# Antibody Fv designs against a Thermobifida fusca monooxygenase

Target, the monooxygenase or possibly one domain of it: MGDDEEEYHGTVTAVFDETEVTVTAHLAGHFDPLSGEYRWTGRLVADPELDRLFRQGQRAVLLRTPEGYAGKGELVEVNVWGGYRVRGRGRPPFAVPELSAEEI

Starting Fv: VH: EVQLLESGGGLVQPGGSLRLSCAASGFTFSSSDMSWVRQAPGKGLEWVSAITSGRGRTYYADSVKGRFTISRDNSKNTLYLQMNSLRAEDTAVYYCVKLEVDRDAGYPTHLESWGRGTTVTVSS VL: QSVLTQPPSVSEAPGQRVTIACSGSSSNIILGDVSWYQQLPGKAPTLLIYYDDQRASGVSDRFSGSKSGTSASLAISGLQSEDEADYYCAAWDIDEDLIVFGGGTKVTVL

Backbone model:
């Protein structure tokens, strides 16, 4: 039953309006039967440029992985150790077997 | 060898205050993140508060937010926990902990070293 | 209720193997690193396992950790009377923004 969880640990390009930031991410996701949507969450590694954008009020982000997946997300908060919590709904920025064929 | 020695526990009435201290040695205190963990009698472990290295940003569990203050004095290699407005449910053994952090990932990973604990009893 | 779920107790005969499950969620077991702590009677906890499966310095290779999905496990092989203790799992929880613990498992050697 735990096999319904997907995980991504690696590089992402975090895309904001006119700025891109390359950071390491650790993400996990699953299909949520209550909402009928895939849901994903995770963290982005601390980065000075990410800090600047967050302090400027940027929250909406598109995450792209080197494998060519992309997912829309939101920067939720930064913890006292500098890591960023990110989350999203719908298509994640990583492979999900049930969704992979739709990304052609 | 890492050593953490807590002091300042005791018996106090509800609404009272105590200040816990933790003397640290055997590592570079000023560059280490620190934490307090408590254990109520016969119960499990609860993470109470943390402070980052240097001058220290602080974090608190909701159960103690606004009542407890973590602080550090790097010149004395000492961690503190000021506990105000104490309640019966704060009765516990309080442990000073050296917190390990993954700096790249930006989160604490594990509780590396533990003191022997100091007992706080809040009783009416 | 602890965020991570452990059985309250397990027991086995000397020399046998015991396992302790730690069940959580993606916000803690998957996204965080699992660590395990041993608390001998009347003593402070000490680190056994960190980063899911790495033994702390001085810890016997009879102790091993593993993680699969939202579940982690501590195994103790060659069970000895000195292993009677409470064992706690822990992990960082990204949603709660704090370290969460299991409720603890008492190991008894029969």
């Amino acid at each position: 039953m735990g096999d319904d969880e997907e995980e991504y640990h690696g590089t992402v390009t975090a895309v904001f309006d006119e700025t891109e930031v390359t950071v390491t991410a650790h993400l996990a996701g699953h299909f949520d039967p209550l909402s009928g949507e895939y849901r994903w969450t995770g963290r982005l590694v601390a980065d000075p440029e990410l800090d600047r954008l967050f302090r400027q009020g940027q929250r909406a982000v598109l995450l792209r992985t080197p494998e060519g997946y992309a997912g829309k997300g939101e920067l939720v908060e930064v913890n006292v150790w500098g890591g960023y919590r990110v989350r999203g709904r719908g298509r994640p920025p990583f492979a999900v077997p049930e969704l992979s064929a739709e990304e052609i | 060898e890492v050593q953490l020695l807590e002091s300042g526990g005791g018996l106090v009435q509800p609404g009272g205050s105590l200040r816990l201290s933790c003397a640290a040695s055997g590592f570079t205190f000023s560059s280490s993140d620190m934490s307090w963990v408590r254990q109520a009698p016969g119960k499990g472990l609860e993470w109470v508060s943390a402070i980052t290295s240097g001058r220290g940003r602080t974090y608190y569990a909701d159960s103690v937010k606004g009542r407890f203050t973590i602080s550090r004095d790097n010149s004395k290699n000492t961690l503190y926990l000021q506990m105000n407005s104490l309640r019966a449910e704060d009765t516990a053994v309080y442990y000073c902990v050296k917190l390990e952090v993954d700096r790249d990932a930006g989160y604490p990973t594990h509780l590396e070293s533990w003191g022997r604990g100091t007992t706080v009893t809040v009783s009416s | 209720q602890s965020v991570l779920t452990q059985p309250p107790s397990v027991s086995e005969a000397p020399g046998q193997r015991v396992t302790i499950a730690c069940s959580g969620s993606s916000s803690n077991i998957i996204l965080g690193d699992v660590s395990w702590y041993q608390q001998l009677p009347g003593k402070a906890p000490t680190l056994l396992i960190y980063y899911d499966d790495q033994r702390a310095s001085g810890v016997s290779d009879r102790f091993s950790g593993s993680k699969s999905g939202t579940s982690a496990s501590l195994a103790i092989s060659g069970l000895q009377s000195e292993d009677e203790a409470d064992y706690y799992c822990a992990a960082w929880d990204i949603d709660e923004d704090l370290i969460v613990f299991g409720g603890g498992t008492k190991v008894t050697v029969l």

The site combined a surface of β-strands, including target His26 to Ala28, Thr41 to Arg43, Glu77, Asn79 and Arg85, with a loop carrying Val80 and Trp81. In the starting design, Trp81 hydrogen-bonded to heavy Asp33 and was surrounded by heavy Trp47, Ala50, Thr52, Leu99, Val101 and Pro108, together with light Trp92. Light Leu31, light Ile94 and heavy Tyr107 lay against the strands.

Binder residues are labelled heavy or light and numbered sequentially along each chain; the other residues belong to the target. All structures and outcomes were computed rather than measured, so every effect on binding is a prediction.

Design 1. Heavy D33N+P108M ranked far lower than the starting design. Heavy Asp33 in CDR-H1 had hydrogen-bonded to Trp81, and heavy Pro108 in CDR-H3 had rested against the same residue. The variant could not be placed reliably on the target, so its contacts were unknown. A disturbed tryptophan pocket was a plausible cause, through either swap or both.

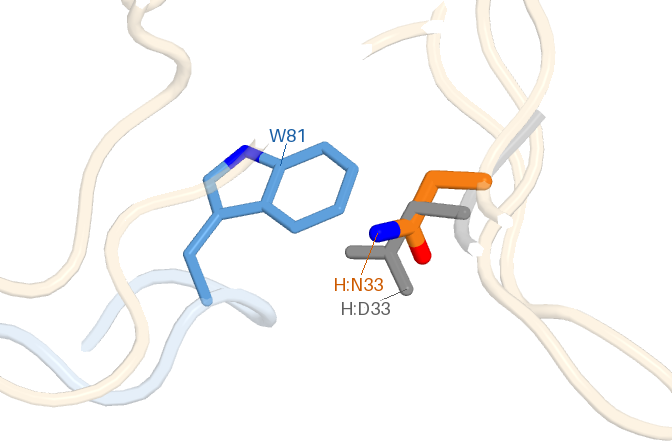
Heavy D33N beside target Trp81, with the old side chain gray, the new one orange and the target blue. These views use one predicted model apiece and draw its polar contacts as dashes; a bond that most other predictions lack is treated as absent in the text.

Design 2. Light D33Y+I94L was a much poorer predicted binder than the start. Light Asp33 in CDR-L1 had made no stable target contact, whereas light Ile94 in CDR-L3 had covered Gly42, Arg43 and Arg85. No dependable binding geometry emerged, leaving it unclear whether the bulky tyrosine or the differently branched leucine was responsible.

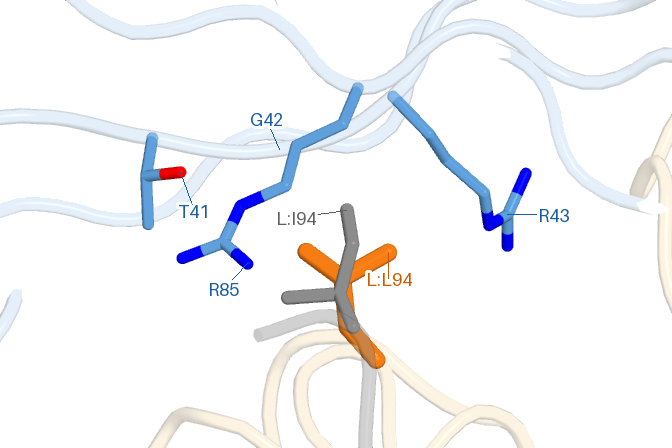
Light I94L with target Thr41, Gly42, Arg43 and Arg85.

Design 3. Heavy T52S+D104S scored below the start. Heavy Thr52 in CDR-H2 had touched Val80 and Trp81, but serine, one methyl group smaller, held neither contact. Heavy position 104 in CDR-H3 only grazed Val45 and Ala46 before and after. The lost packing seemed the likelier explanation, although it was not tested alone.

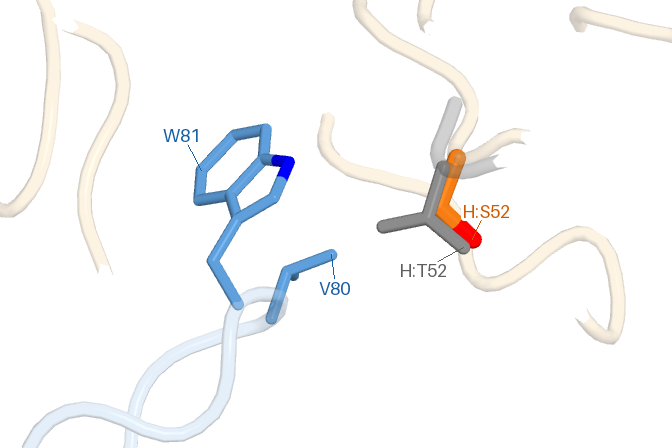
Heavy T52S next to target Val80 and Trp81.

Design 4. With heavy V101I+E112D and light D95E, the modelled interface improved on the start. Heavy Ile101 in CDR-H3 kept the contact with Trp81, and its extra carbon may have filled the pocket more fully. Heavy position 112 had no consistent contact in either form. In CDR-L3, light Asp95 had formed a salt bridge with Arg85, while glutamate only brushed Thr41 and Arg85. The contacts did not clearly explain the gain. All three swaps were carried forward as the working design.

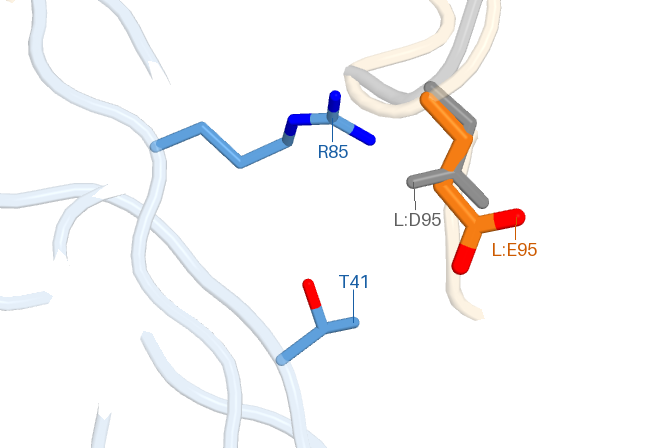
Light D95E near target Thr41 and Arg85.

Design 5. Heavy Y107G with light I94L ranked lower than the working design. Glycine removed the CDR-H3 ring that had lain against Arg43 and made only glancing contact with Trp81. Light Leu94 kept the partners of isoleucine. Among the shifts elsewhere, light Trp92 reached Arg43 and Asn79, while heavy Ala50 left Trp81. The missing ring, a more flexible loop or the leucine's shape could each have contributed.

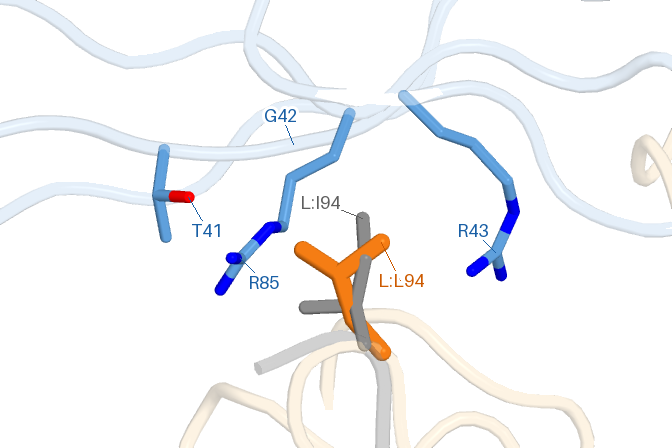
Light I94L shown against target Thr41 to Arg43 and Arg85.

Design 6. Heavy R103K+A105L, both in CDR-H3, was expected to hurt binding relative to the working design. Heavy position 103 made no stable contact as either residue. Heavy Ala105 had skimmed Arg43, Leu44, Val45 and Gly83, and leucine settled against His26 and Val45. Meanwhile heavy Trp47 lost Trp81, suggesting that the added bulk may have come at the expense of fit around the tryptophan.

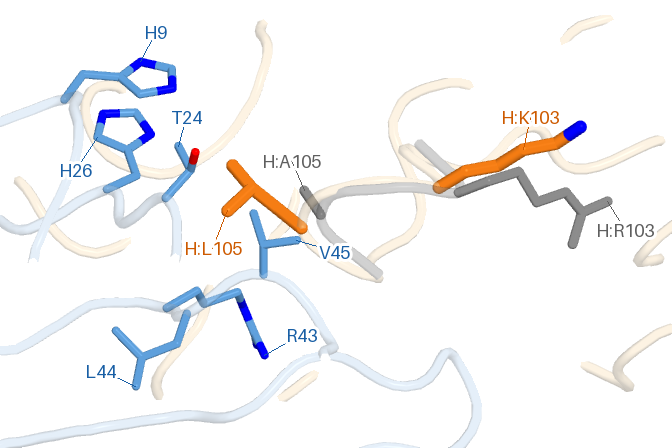
Heavy R103K+A105L with target residues including His26, Arg43 and Val45.

Design 7. Heavy A50L with light W92F scored below the working design. These swaps enlarged one wall of the Trp81 pocket, in CDR-H2, and shrank another, in CDR-L3. Both new residues still touched Trp81, and heavy Tyr59 gained Val80. However, heavy Trp47 and Thr52 lost Trp81, and light Thr70 lost Glu5. The pocket appeared to depend on shape as well as hydrophobicity.

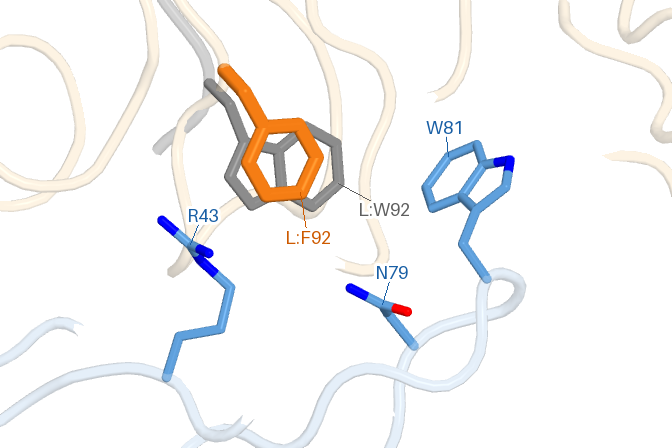
Light W92F beside target Arg43, Asn79 and Trp81.

Design 8. The modelled interface deteriorated when the working design took heavy A105L and light I30V+I94L. Heavy Leu105 again met His26 and Val45, and light Leu94 retained Gly42, Arg43 and Arg85. In CDR-L1, light Ile30 had spanned Glu5 and Glu7, but the shorter valine reached only Glu7. That loss may have mattered, though both leucine swaps had also appeared in earlier, lower-ranked designs.

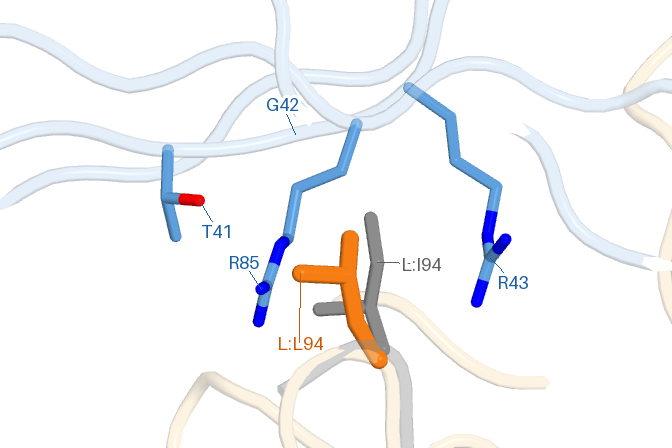
Light I94L and target residues Thr41, Gly42, Arg43 and Arg85.

Design 9. Heavy L99M+Y107A gave a poorer predicted binder than the working design. In CDR-H3, heavy Met99 pressed against Trp81, which leucine only grazed in the working design. Heavy Ala107 still touched Arg43 and the heavy Ala105 backbone gained a hydrogen bond to it, while light Thr70 lost Glu5. As in design 5, a small residue may have been a poor substitute for a broad aromatic face beside arginine.

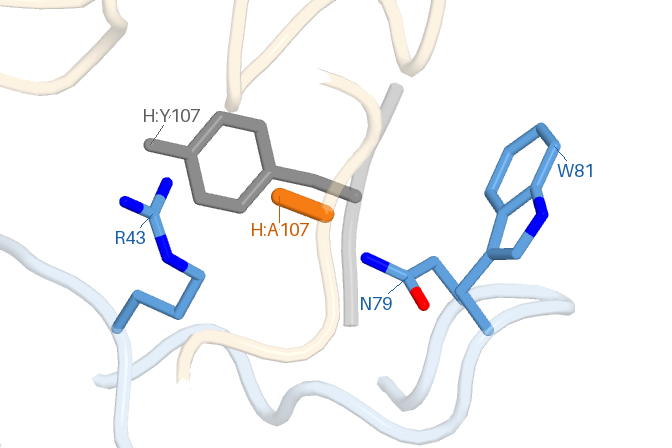
Heavy Y107A with target Arg43, Asn79 and Trp81.

Design 10. Heavy D33V+I101T+Y107F scored far below the working design. Its placement was too uncertain to read contacts from. Chemically, the valine side chain could not replace heavy Asp33's hydrogen bond to Trp81, threonine made the pocket lining more polar, and phenylalanine removed a hydroxyl near Arg43. The pocket swaps were plausible causes, but none of the three was isolated.

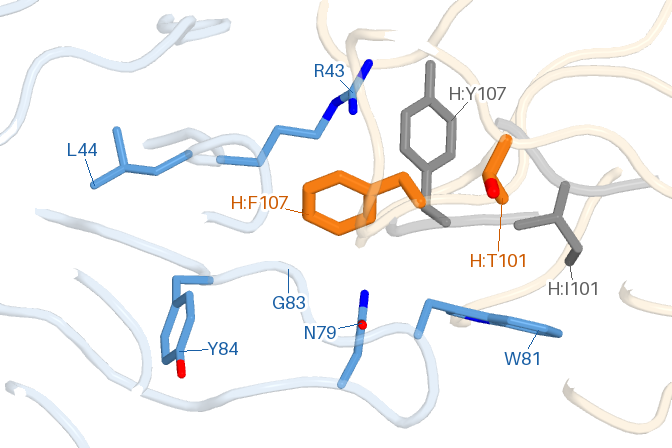
Heavy I101T+Y107F among target residues including Arg43, Asn79 and Trp81.

Design 11. Heavy D104I with light D97Q ranked higher than the working design. Light Asp97 in CDR-L3 had placed a negative charge near Glu77, and neutral glutamine instead lay against that residue. Heavy Asp104 had shared a backbone hydrogen bond with Ala46, whereas isoleucine merely brushed Val45. Relief of charge repulsion was the most direct reading, though the isoleucine may have contributed. Both swaps joined the working design.

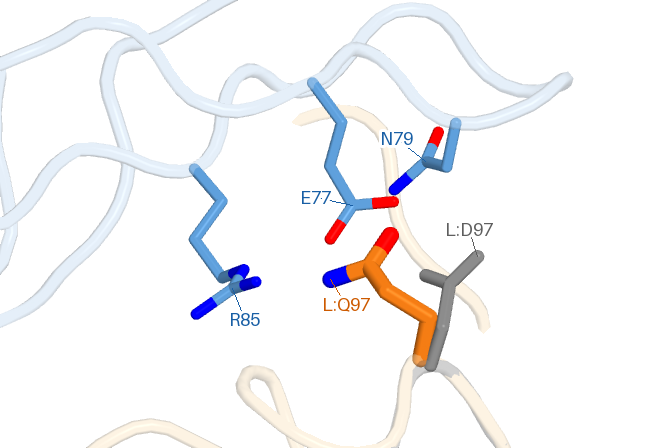
Light D97Q near target Glu77, Asn79 and Arg85.

Design 12. Heavy Y59T with light D52N was a better predicted binder than the updated working design. Heavy Tyr59 in CDR-H2 had scarcely reached Trp81, while threonine fitted against both Val80 and Trp81. A compact, branched side chain may have suited this loop better. Light position 52 in CDR-L2 had no stable contact either way, although removing its charge could have acted indirectly. Both swaps were kept.

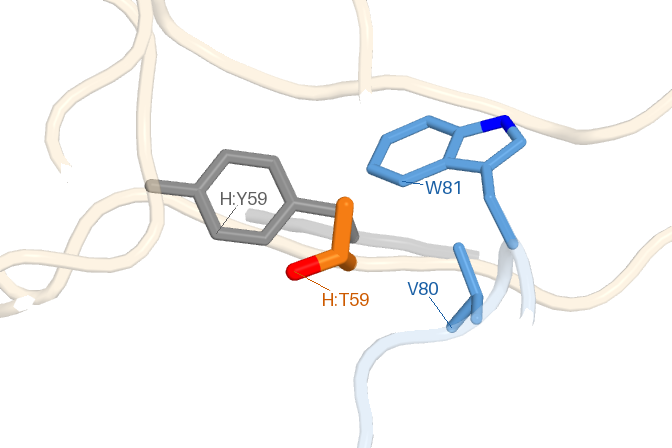
Heavy Y59T beside target Val80 and Trp81.

Design 13. Heavy D33N+G106N with light L31I ranked far lower than the new working design. Heavy Asn33 still hydrogen-bonded to Trp81. Heavy Asn106 in CDR-H3 kept glycine's backbone bond to Asn79, bonded to the Ala46 backbone and touched Ala46, Gly82 and Gly83. Light Ile31 in CDR-L1 held His26 to Ala28 and the backbone bond to Arg43, but lost leucine's contacts with Thr41 and Gly42. The contacts alone did not explain so large a drop; strain from replacing glycine or loss of the aspartate's charge may have added to it.

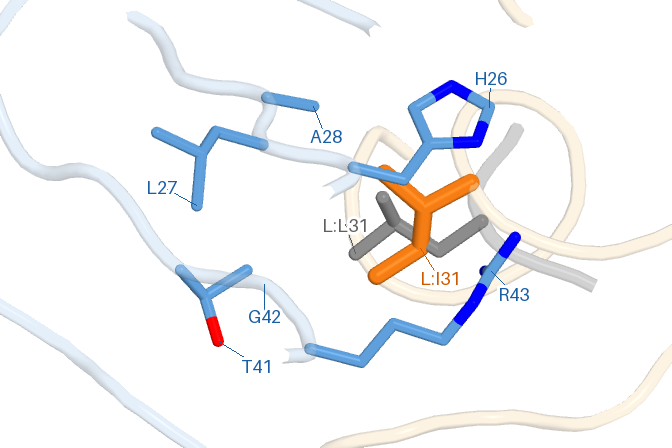
Light L31I with target His26 to Ala28 and Thr41 to Arg43.

Design 14. Light S26Y+L31I, both in CDR-L1, was expected to hurt the working design's binding. Light Ser26 had skimmed Glu5 and Ala28, and tyrosine rested on Ala28 and His30. Heavy Tyr107 also gained a hydrogen bond to Arg43. Yet light Ile31 again gave up Thr41 and Gly42, suggesting that leucine, which branches farther from the backbone, bridged the two strands better.

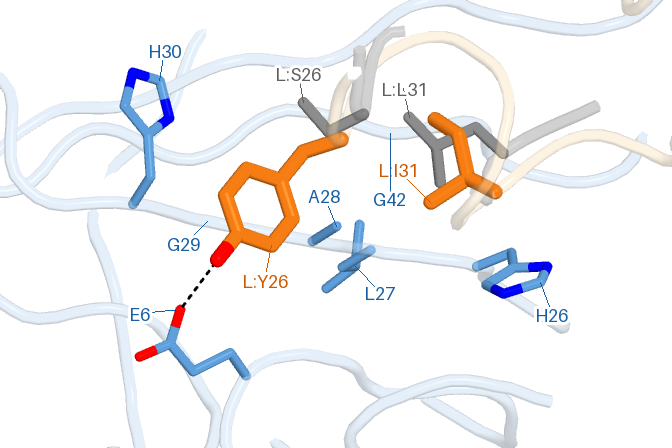
Light S26Y+L31I with target residues including His26, Ala28, His30 and Gly42.

Design 15. With heavy D33F+I101F, the modelled interface deteriorated sharply from that of the working design. Both original residues had contacted Trp81, one by a hydrogen bond and one by packing. No trustworthy arrangement of the complex was obtained. Two phenyl rings may have crowded the pocket while removing its polar partner for the indole.

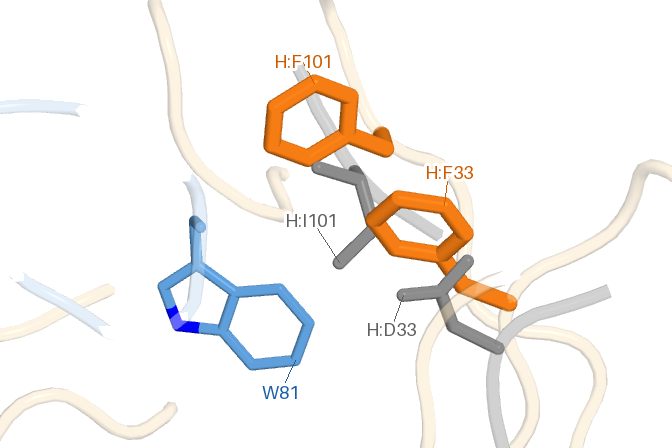
Heavy D33F+I101F around target Trp81.

Design 16. Heavy R57A+Y107K with light I94F scored far below the working design. Heavy Ala57 in CDR-H2 kept arginine's contact with Val80, but heavy Lys107 put a positive charge beside Arg43 in place of the ring. Light Phe94 touched Arg43 without Gly42 or Arg85, and light Leu31 lost its backbone bond to Arg43. Repulsion and poorer fit probably outweighed the new contacts from heavy Ala105 to Arg43 and light Gln97 to Asn79.

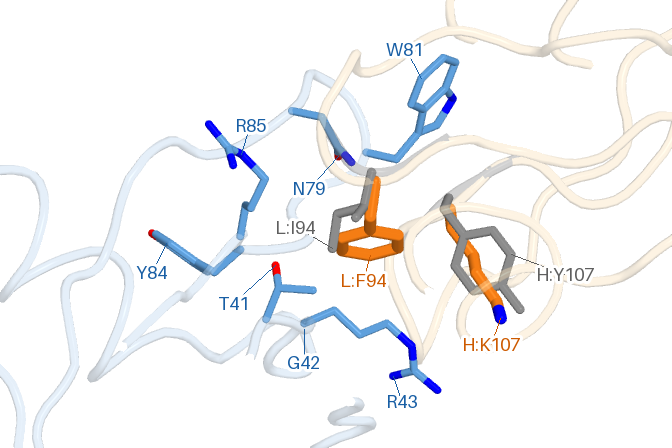
Heavy Y107K and light I94F with target residues including Gly42, Arg43 and Arg85.

Design 12 was the best overall, a far better predicted binder than the start, with a confidently modelled interface. It carried heavy Y59T+V101I+D104I+E112D and light D52N+D95E+D97Q.

Final Fv: VH: EVQLLESGGGLVQPGGSLRLSCAASGFTFSSSDMSWVRQAPGKGLEWVSAITSGRGRTTYADSVKGRFTISRDNSKNTLYLQMNSLRAEDTAVYYCVKLEIDRIAGYPTHLDSWGRGTTVTVSS VL: QSVLTQPPSVSEAPGQRVTIACSGSSSNIILGDVSWYQQLPGKAPTLLIYYNDQRASGVSDRFSGSKSGTSASLAISGLQSEDEADYYCAAWDIEEQLIVFGGGTKVTVL

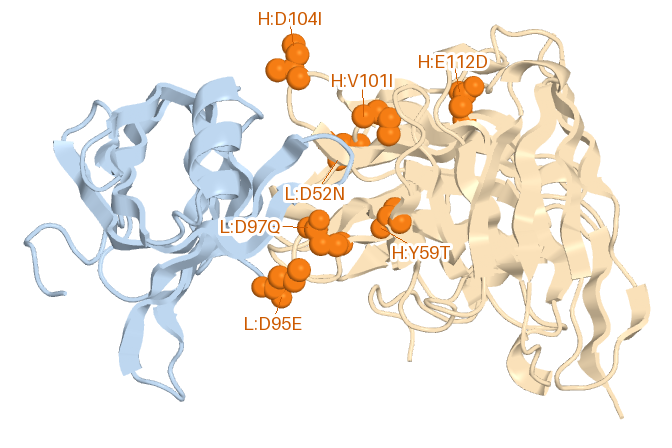
The whole final complex, with the target pale blue, the binder pale orange and side chains that differ from the start as orange spheres.

The predictions favored a closely fitted pocket around target Trp81. Heavy Asp33 supplied the hydrogen bond, while heavy Ala50, Leu99, Ile101 and Pro108 and light Trp92 formed the nonpolar lining. Compact threonines at heavy 52 and 59 touched both Val80 and Trp81. Along the strands, the favored residues were leucine at light 31, isoleucine at light 30 and 94, tyrosine at heavy 107 against Arg43, glycine at heavy 106 bonding to Asn79, and neutral glutamine at light 97 beside Glu77.

The predictions disfavored designs that replaced heavy Asp33, crowded the pocket, trimmed heavy Thr52 or Tyr107, reshaped light Leu31 or Ile94, or set like charges beside Arg43 or Glu77. Extra contacts from larger residues at heavy 105, heavy 106 or light 26 did not bring a higher rank. Every design combined swaps, so these preferences for individual positions remained inferences.